Interviewer: The target is a type II toxin-antitoxin system RelE/ParE family toxin from Streptomycetaceae.

Target sequence: MYALKYDATIAAVWDSLPPSVSARLSDVLASACTDPFTVTVPYGEDDGIMRMLVLDEVLVVIYLGHQTKTLHIYQIDYLG

Starting nanobody, numbered sequentially along the chain: EVQLVESGGGLVQAGGSLRLSCVASGIISKYSLLAWYRQPPGNERDWVATIWRDYIQYADSVKGRFTVSRDNAKNTLYLQMNSLEPEDTATYYCWDNNRLIWGQGTLVTVSS

Predicted structure:
């Protein structure tokens, strides 16, 4: 199970989302922390590190630290 | 329940082309992230391409040869495969990331 990591900039974007979207994003990220390869697709090249996932109107780019068992949010784009 | 059904696979000589289709039995949201994967015989499933809205990404091994597209009105995802090589031989699967479902696969065999 991967530990979720993100900085203040990501937290601000997350807090700016509509409440229902923010809640669903939390659920999807929890799933990604449990099984990151099942619920994500590669972002850019298929290197097992940079991944993406989507909700309807939200794109999230993450990167994985396999040795540290960490999942870092790199980018949240709200296109709604 | 929604099911994904791939079709269009078959035997083709190297240098040839095939167009794969993946039809959903129900409505696919226009915001769904859809992808193609392939599993070569005796190997793990490899990512091929992703489409979400107008965002499209390809694996390096297929860039310039494969084109993914979607027709939301028909709930269909397409993969146009050109300049096929024997290493493209695999069972091709479509993936709906929003529903977390796979299709059953369609076999593509590329002979020299």

Designer: All structures and effects discussed here are computed predictions, and none has been confirmed by experiment.

Interviewer: What happens to the binder with histidine in place of Tyr31 in CDR1 and serine in place of Gln57 in CDR2?

Designer: That design scores below the starting sequence. Tyr31 rests against the target's Asp56, and Gln57 hydrogen bonds to the backbone of target Gly44. The mutant has no reliable predicted placement. Both side chains shrink and may fall short of their partners, but either could be responsible.

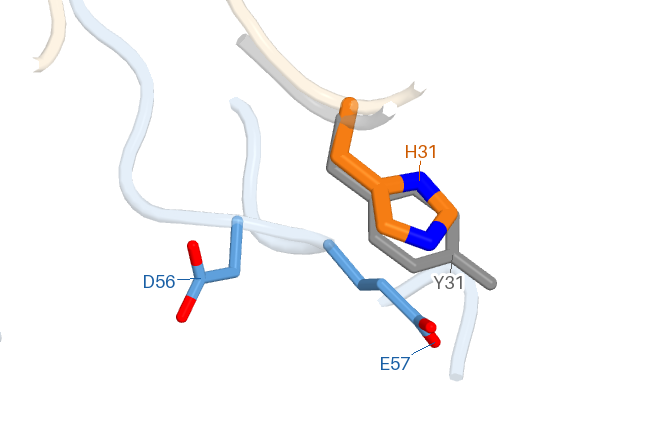
Histidine in place of Tyr31 near target Asp56 and Glu57, with the old side chain gray, the new one orange and target residues blue. Throughout, dashed lines are the polar contacts of just the one model drawn; the text follows the consensus of the predictions, so the two can differ.

Interviewer: And asparagine in place of Gln57, alone?

Designer: The predicted effect is about neutral, so the parent sequence stays. Asparagine offers the same amide on a shorter arm, keeping the hydrogen bond to target Gly44 and also nestling against it. Elsewhere, binder Trp52 loses touch with target Val58.

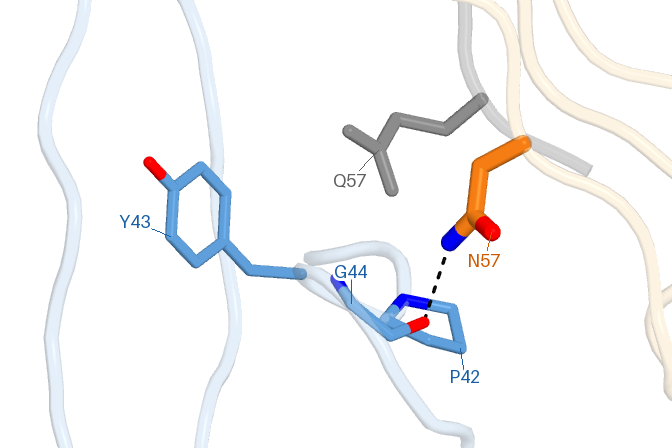
Asparagine in place of Gln57, with target Pro42, Tyr43 and Gly44.

Interviewer: What about arginine in place of Tyr31, with valine in place of Leu100 in CDR3?

Designer: It scores level with the parent sequence and is not kept. Arg31 trades the contact with target Asp56 for a salt bridge to Glu57. Leu100 leans on target Val39, whereas the shorter valine only grazes Thr38. Binder Gln57 and Trp95 gain packing on target Gly44 and Val41, respectively, so gains and losses may cancel.

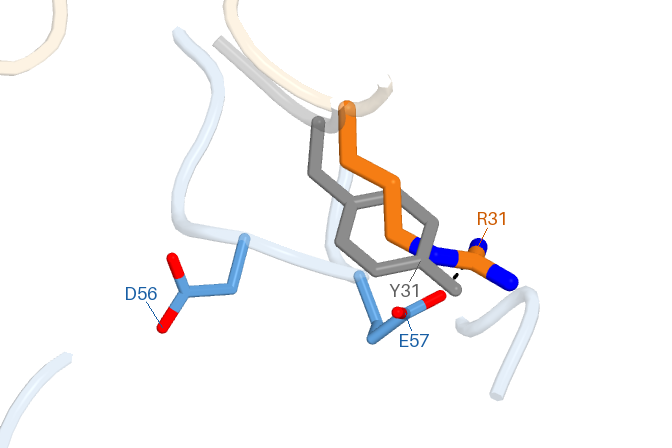
Arginine in place of Tyr31, with target Asp56 and Glu57.

Interviewer: How does glycine in place of Tyr55 fare, together with tyrosine in place of Gln57?

Designer: This pair is expected to hurt badly, and the complex becomes uncertain. Glycine removes the CDR2 ring that covers target Met52, while tyrosine puts a bulky ring where an amide bonds to target Gly44. Either could be costly.

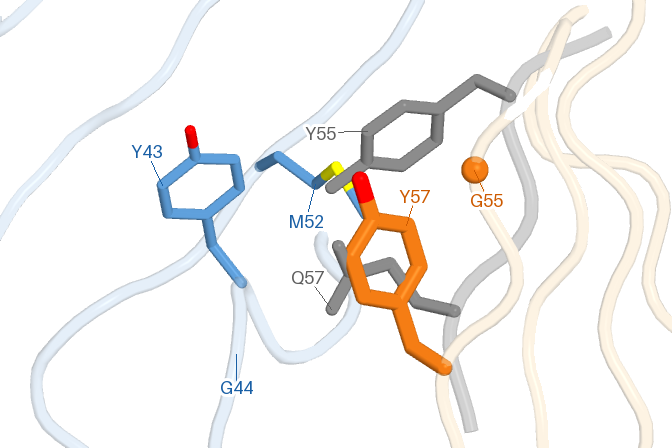
Glycine in place of Tyr55 and tyrosine in place of Gln57, with target Tyr43, Gly44 and Met52.

Interviewer: What does lysine in place of Arg53 do in CDR2?

Designer: It scores below the parent sequence. Arg53 lies against target Leu79, and with lysine there is no trustworthy binding arrangement. The positive charge is retained, so side-chain shape may matter, though the contacts don't settle it.

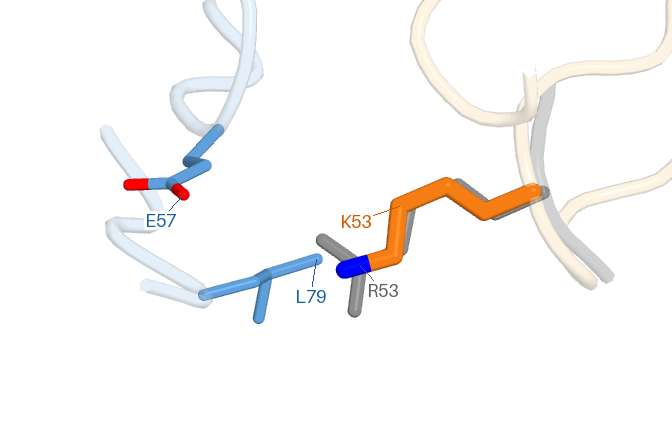
Lysine in place of Arg53, with target Glu57 and Leu79.

Interviewer: And threonine in place of Gln57?

Designer: The predicted effect is negative. The hydrogen bond to target Gly44 disappears, and threonine finds no consistent partner. Its short, branched side chain probably cannot reach the backbone as glutamine and asparagine do.

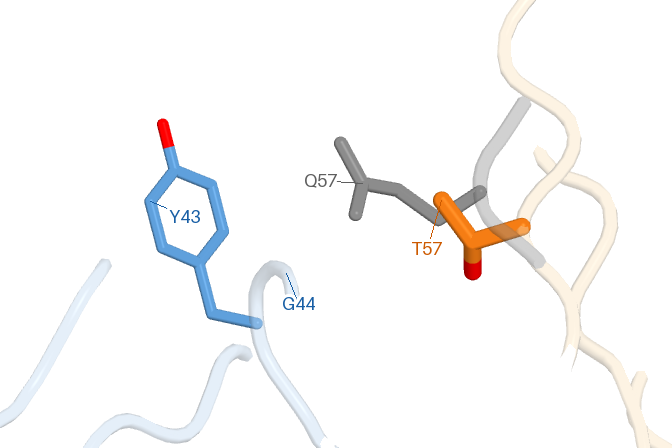
Threonine in place of Gln57, with target Tyr43 and Gly44.

Interviewer: Suppose the binder has histidine in place of Leu33 in CDR1 and tyrosine in place of Trp52 in CDR2.

Designer: That scores far below the parent sequence. Leu33 sits on target Val41 and Val54, while Trp52 spreads over Val54, Glu57, Val58, Leu59 and Leu79. Both mutations alter how a largely hydrophobic surface is covered, and no convincing complex emerges. This design alone cannot separate their effects.

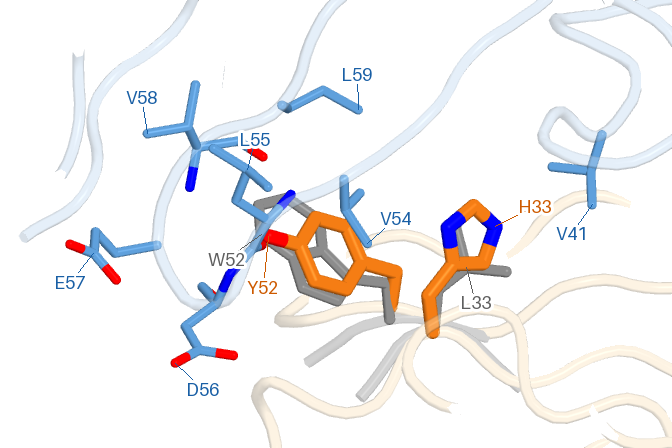
Histidine in place of Leu33 and tyrosine in place of Trp52, overlaid on the parent's pose, with target Val41 and Val54 through Leu59.

Interviewer: What about tyrosine in place of Trp52 by itself?

Designer: It is expected to help, and this design becomes the parent sequence. Tyrosine gives up target Glu57 and Val58 but keeps Val54, Leu59 and Leu79, so the smaller ring may fit that hydrophobic patch more comfortably. The previous loss therefore points to His33, alone or in combination.

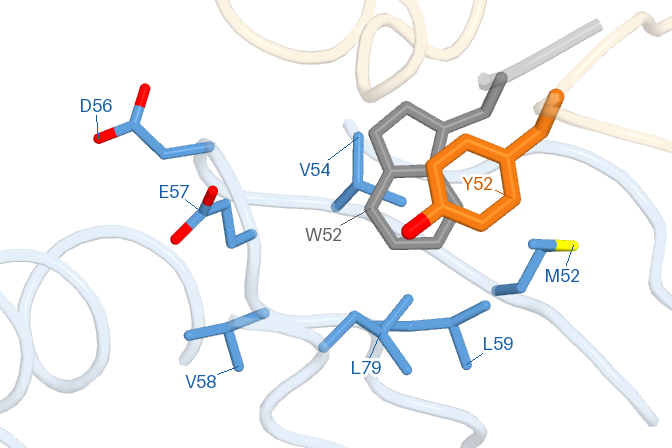
Tyrosine in place of Trp52, with target residues including Val54, Glu57, Val58, Leu59 and Leu79.

Interviewer: In CDR3, what comes of glycine in place of Asn98?

Designer: The design scores below its parent. Asn98 only brushes target Val54 and Asp56, whereas glycine forms a backbone-to-backbone hydrogen bond with Val54. That new bond doesn't explain the loss; perhaps the extra flexibility of glycine outweighs it.

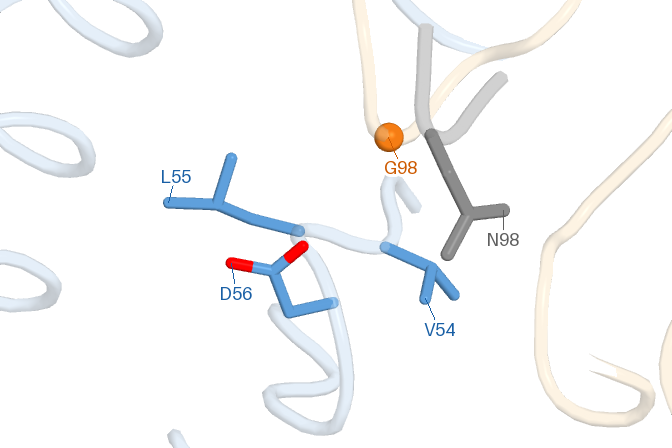
Glycine in place of Asn98, with target Val54, Leu55 and Asp56.

Interviewer: And aspartate in place of Tyr52, plus tyrosine in place of Asn97 in CDR3?

Designer: The predicted effect is strongly negative, with no dependable placement. Aspartate brings a charge to where the ring covers target Val54, Leu59 and Leu79. Tyrosine adds bulk where Asn97 lightly meets target Val39, Thr40, Leu53 and Val54. Both are plausible causes.

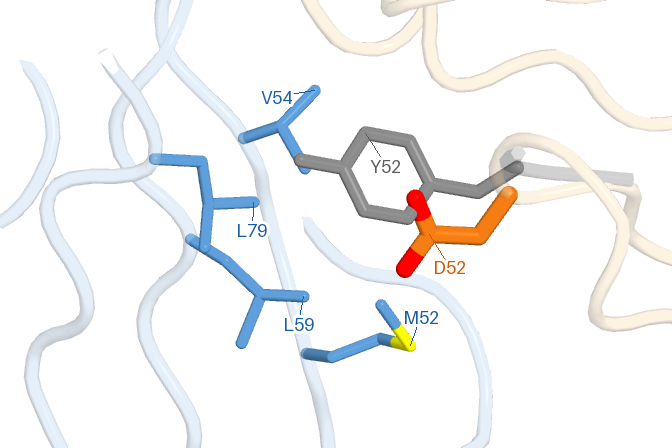
Aspartate in place of Tyr52, overlaid on the parent's pose, with target Met52, Val54, Leu59 and Leu79.

Interviewer: How about isoleucine in place of Leu33 and phenylalanine in place of Tyr52?

Designer: Together they are expected to hurt severely. In this parent, Leu33 contacts target Val41, Met52 and Val54, and Tyr52 covers the patch around Leu59. Moving a branch and removing a hydroxyl leaves the binding mode unresolved, which suggests that hydrophobic character alone is not enough.

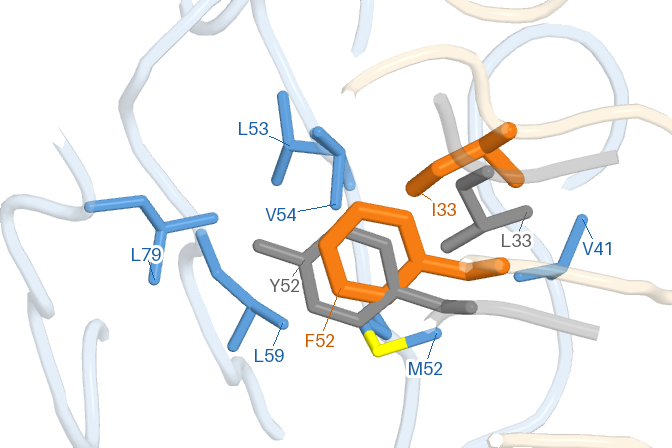
Isoleucine in place of Leu33 and phenylalanine in place of Tyr52, with target residues including Val41, Met52, Val54 and Leu59.

Interviewer: What happens with leucine in place of Arg53 and asparagine in place of Gln57?

Designer: This scores above the parent sequence, and both mutations carry forward. Position 53 only skims target Leu79, before and after. Gln57 merely rests on target Gly44 in this parent, whereas Asn57 hydrogen bonds to its backbone, and binder Asn98 gains a hydrogen bond to target Asp56. Asn57 alone was neutral in the starting sequence, but the background has changed, so the credit stays with the pair.

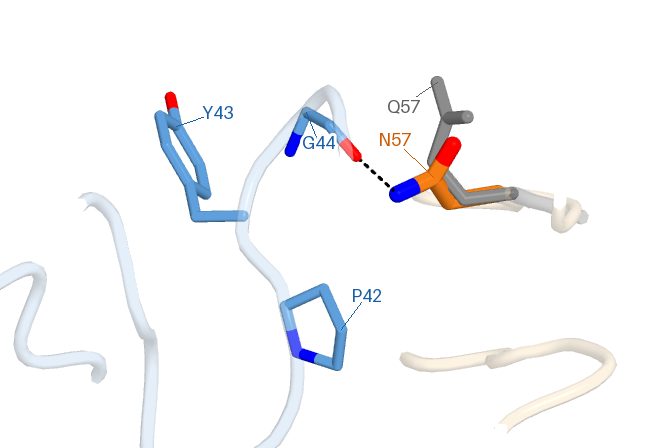
Asparagine in place of Gln57, with target Pro42, Tyr43 and Gly44.

Interviewer: And glutamine in place of Asn97?

Designer: Its predicted effect is positive, making this the new parent sequence. Asn97 by now hydrogen bonds to the backbones of target Val39 and Val54, and glutamine keeps only the Val54 bond. Binder Thr50 gains packing on target Val41, and Trp95 on Val39 and Val41, while Leu33 loses target Met52 and Asn98 loses its bond to Asp56. The longer side chain may let the binder settle better against those valines.

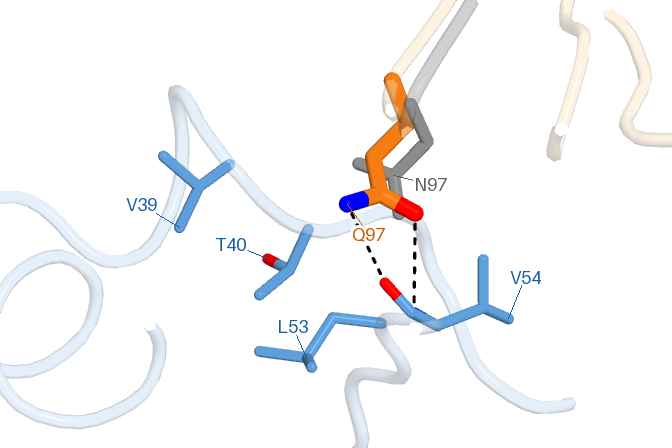
Glutamine in place of Asn97, with target Val39, Thr40, Leu53 and Val54.

Interviewer: What does arginine in place of Tyr52 do?

Designer: It scores far below the parent. Tyr52 now combines its packing on target Val54, Leu59 and Leu79 with a hydrogen bond to the backbone of Asp56. Arginine yields no credible complex. Despite the acidic residues nearby, a flexible, charged chain seems a poor substitute for a ring on this patch.

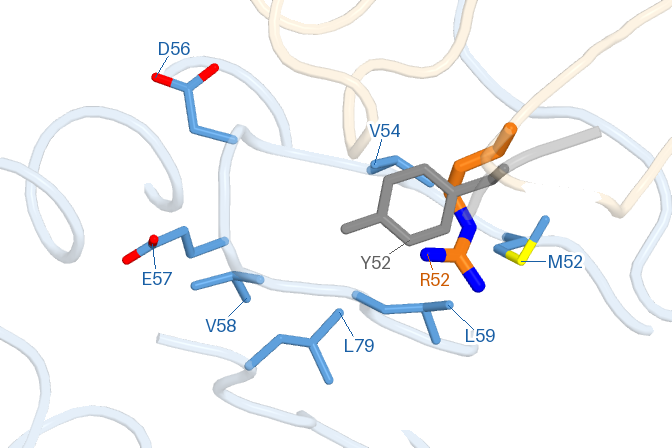
Arginine in place of Tyr52, with target residues including Val54, Asp56, Glu57, Leu59 and Leu79.

Interviewer: And asparagine in place of Leu33?

Designer: That mutation is expected to hurt greatly, and the binder's position becomes doubtful. Leucine lies against target Val41 and Val54. Asparagine is similar in shape, but valine side chains offer its amide no hydrogen bonds, so burying it there is probably costly.

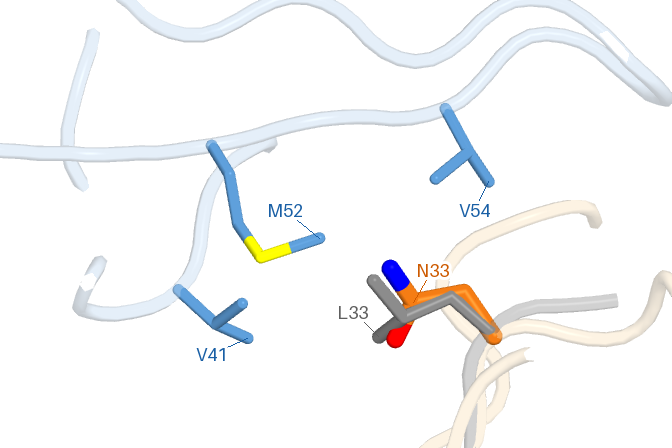
Asparagine in place of Leu33, overlaid on the parent's pose, with target Val41, Met52 and Val54.

Interviewer: Within CDR2, what about isoleucine in place of Thr50 and phenylalanine in place of Tyr55?

Designer: The design falls far below the parent sequence, with no secure placement. Thr50 touches target Val41, where isoleucine may be too large. Tyr55 lies against target Tyr43 and Met52 and hydrogen bonds to the Gly44 backbone, a bond that may need the hydroxyl phenylalanine lacks. Neither mutation can be singled out.

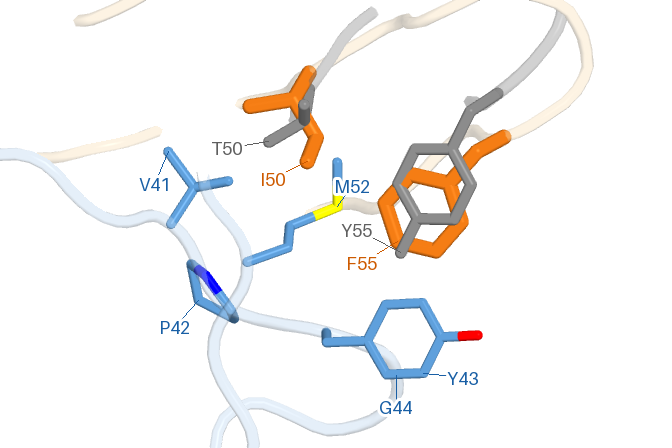
Isoleucine in place of Thr50 and phenylalanine in place of Tyr55, with target Val41 through Gly44 and Met52.

Interviewer: How does isoleucine in place of Leu33 do on its own?

Designer: It is expected to hurt. Isoleucine keeps target Val41 and Val54 and adds Met52 and Leu53, and binder Gln97 gains packing on Val54. However, Tyr52 loses its hydrogen bond to the target's Asp56 backbone. The different branching may shift the fit, so touching more of the target need not help.

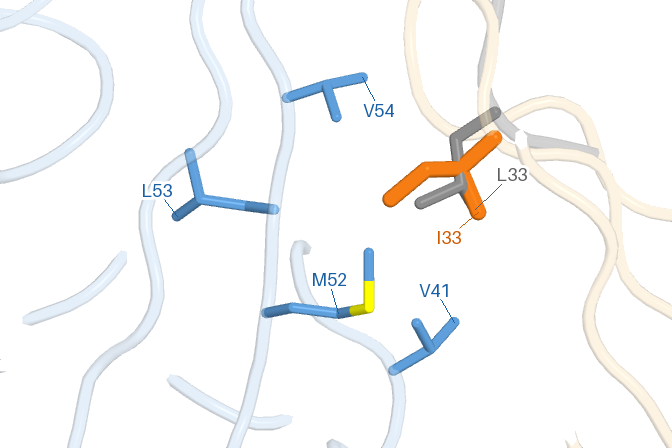
Isoleucine in place of Leu33, with target Val41, Met52, Leu53 and Val54.

Interviewer: And phenylalanine in place of Gln97?

Designer: The predicted effect is sharply negative, and no clear binding mode remains. Gln97 hydrogen bonds to the backbone of target Val54. A phenyl ring cannot form that kind of bond and may also crowd the site, so the parent sequence stays.

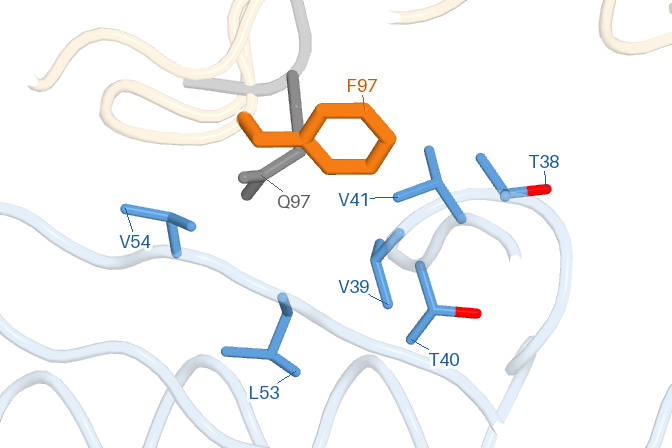
Phenylalanine in place of Gln97, with target Thr38 through Val41, Leu53 and Val54.

Interviewer: Which design comes out best overall?

Designer: The one with tyrosine in place of Trp52, leucine in place of Arg53, asparagine in place of Gln57 and glutamine in place of Asn97. It scores far above the start, with a confidently predicted interface.

Its sequence is: EVQLVESGGGLVQAGGSLRLSCVASGIISKYSLLAWYRQPPGNERDWVATIYLDYINYADSVKGRFTVSRDNAKNTLYLQMNSLEPEDTATYYCWDQNRLIWGQGTLVTVSS

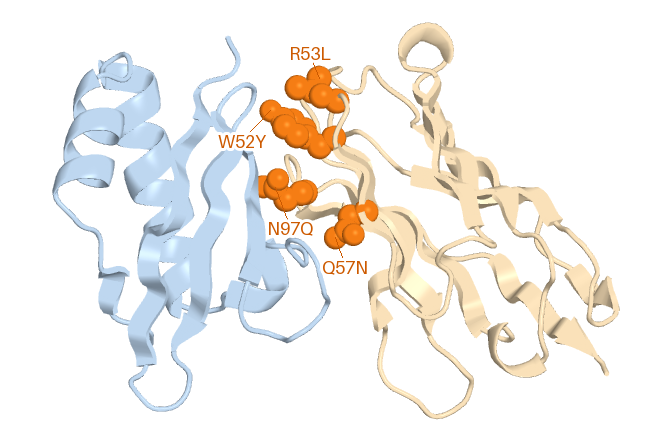
The final complex, with the target pale blue, the binder pale orange and side chains that differ from the start as orange spheres.

Interviewer: So what does this target want from a binder?

Designer: The predictions favor closely fitted hydrophobic cover, with neutral polar groups reaching the target's backbone. Binder position 33 prefers leucine against target Val41 and Val54. Position 52 prefers tyrosine, which covers Val54, Leu59 and Leu79 and bonds to the Asp56 backbone. Amides suit binder positions 57 and 97, with asparagine reaching target Gly44 and glutamine reaching Val54.

Around these, binder Tyr55 meets target Tyr43, Gly44 and Met52, while Thr50, Trp95 and Leu100 cover the Val39 and Val41 region. Binder Tyr31 lies against target Asp56 and Glu57, and framework Trp47 against Pro42 and Asp46. These positions were changed only in pairs or not at all, so their needs are less certain.

The predictions argue against polar residues or isoleucine at binder position 33, charge at 52, lysine at 53, threonine at 57, aromatic rings at 97 and glycine at 98.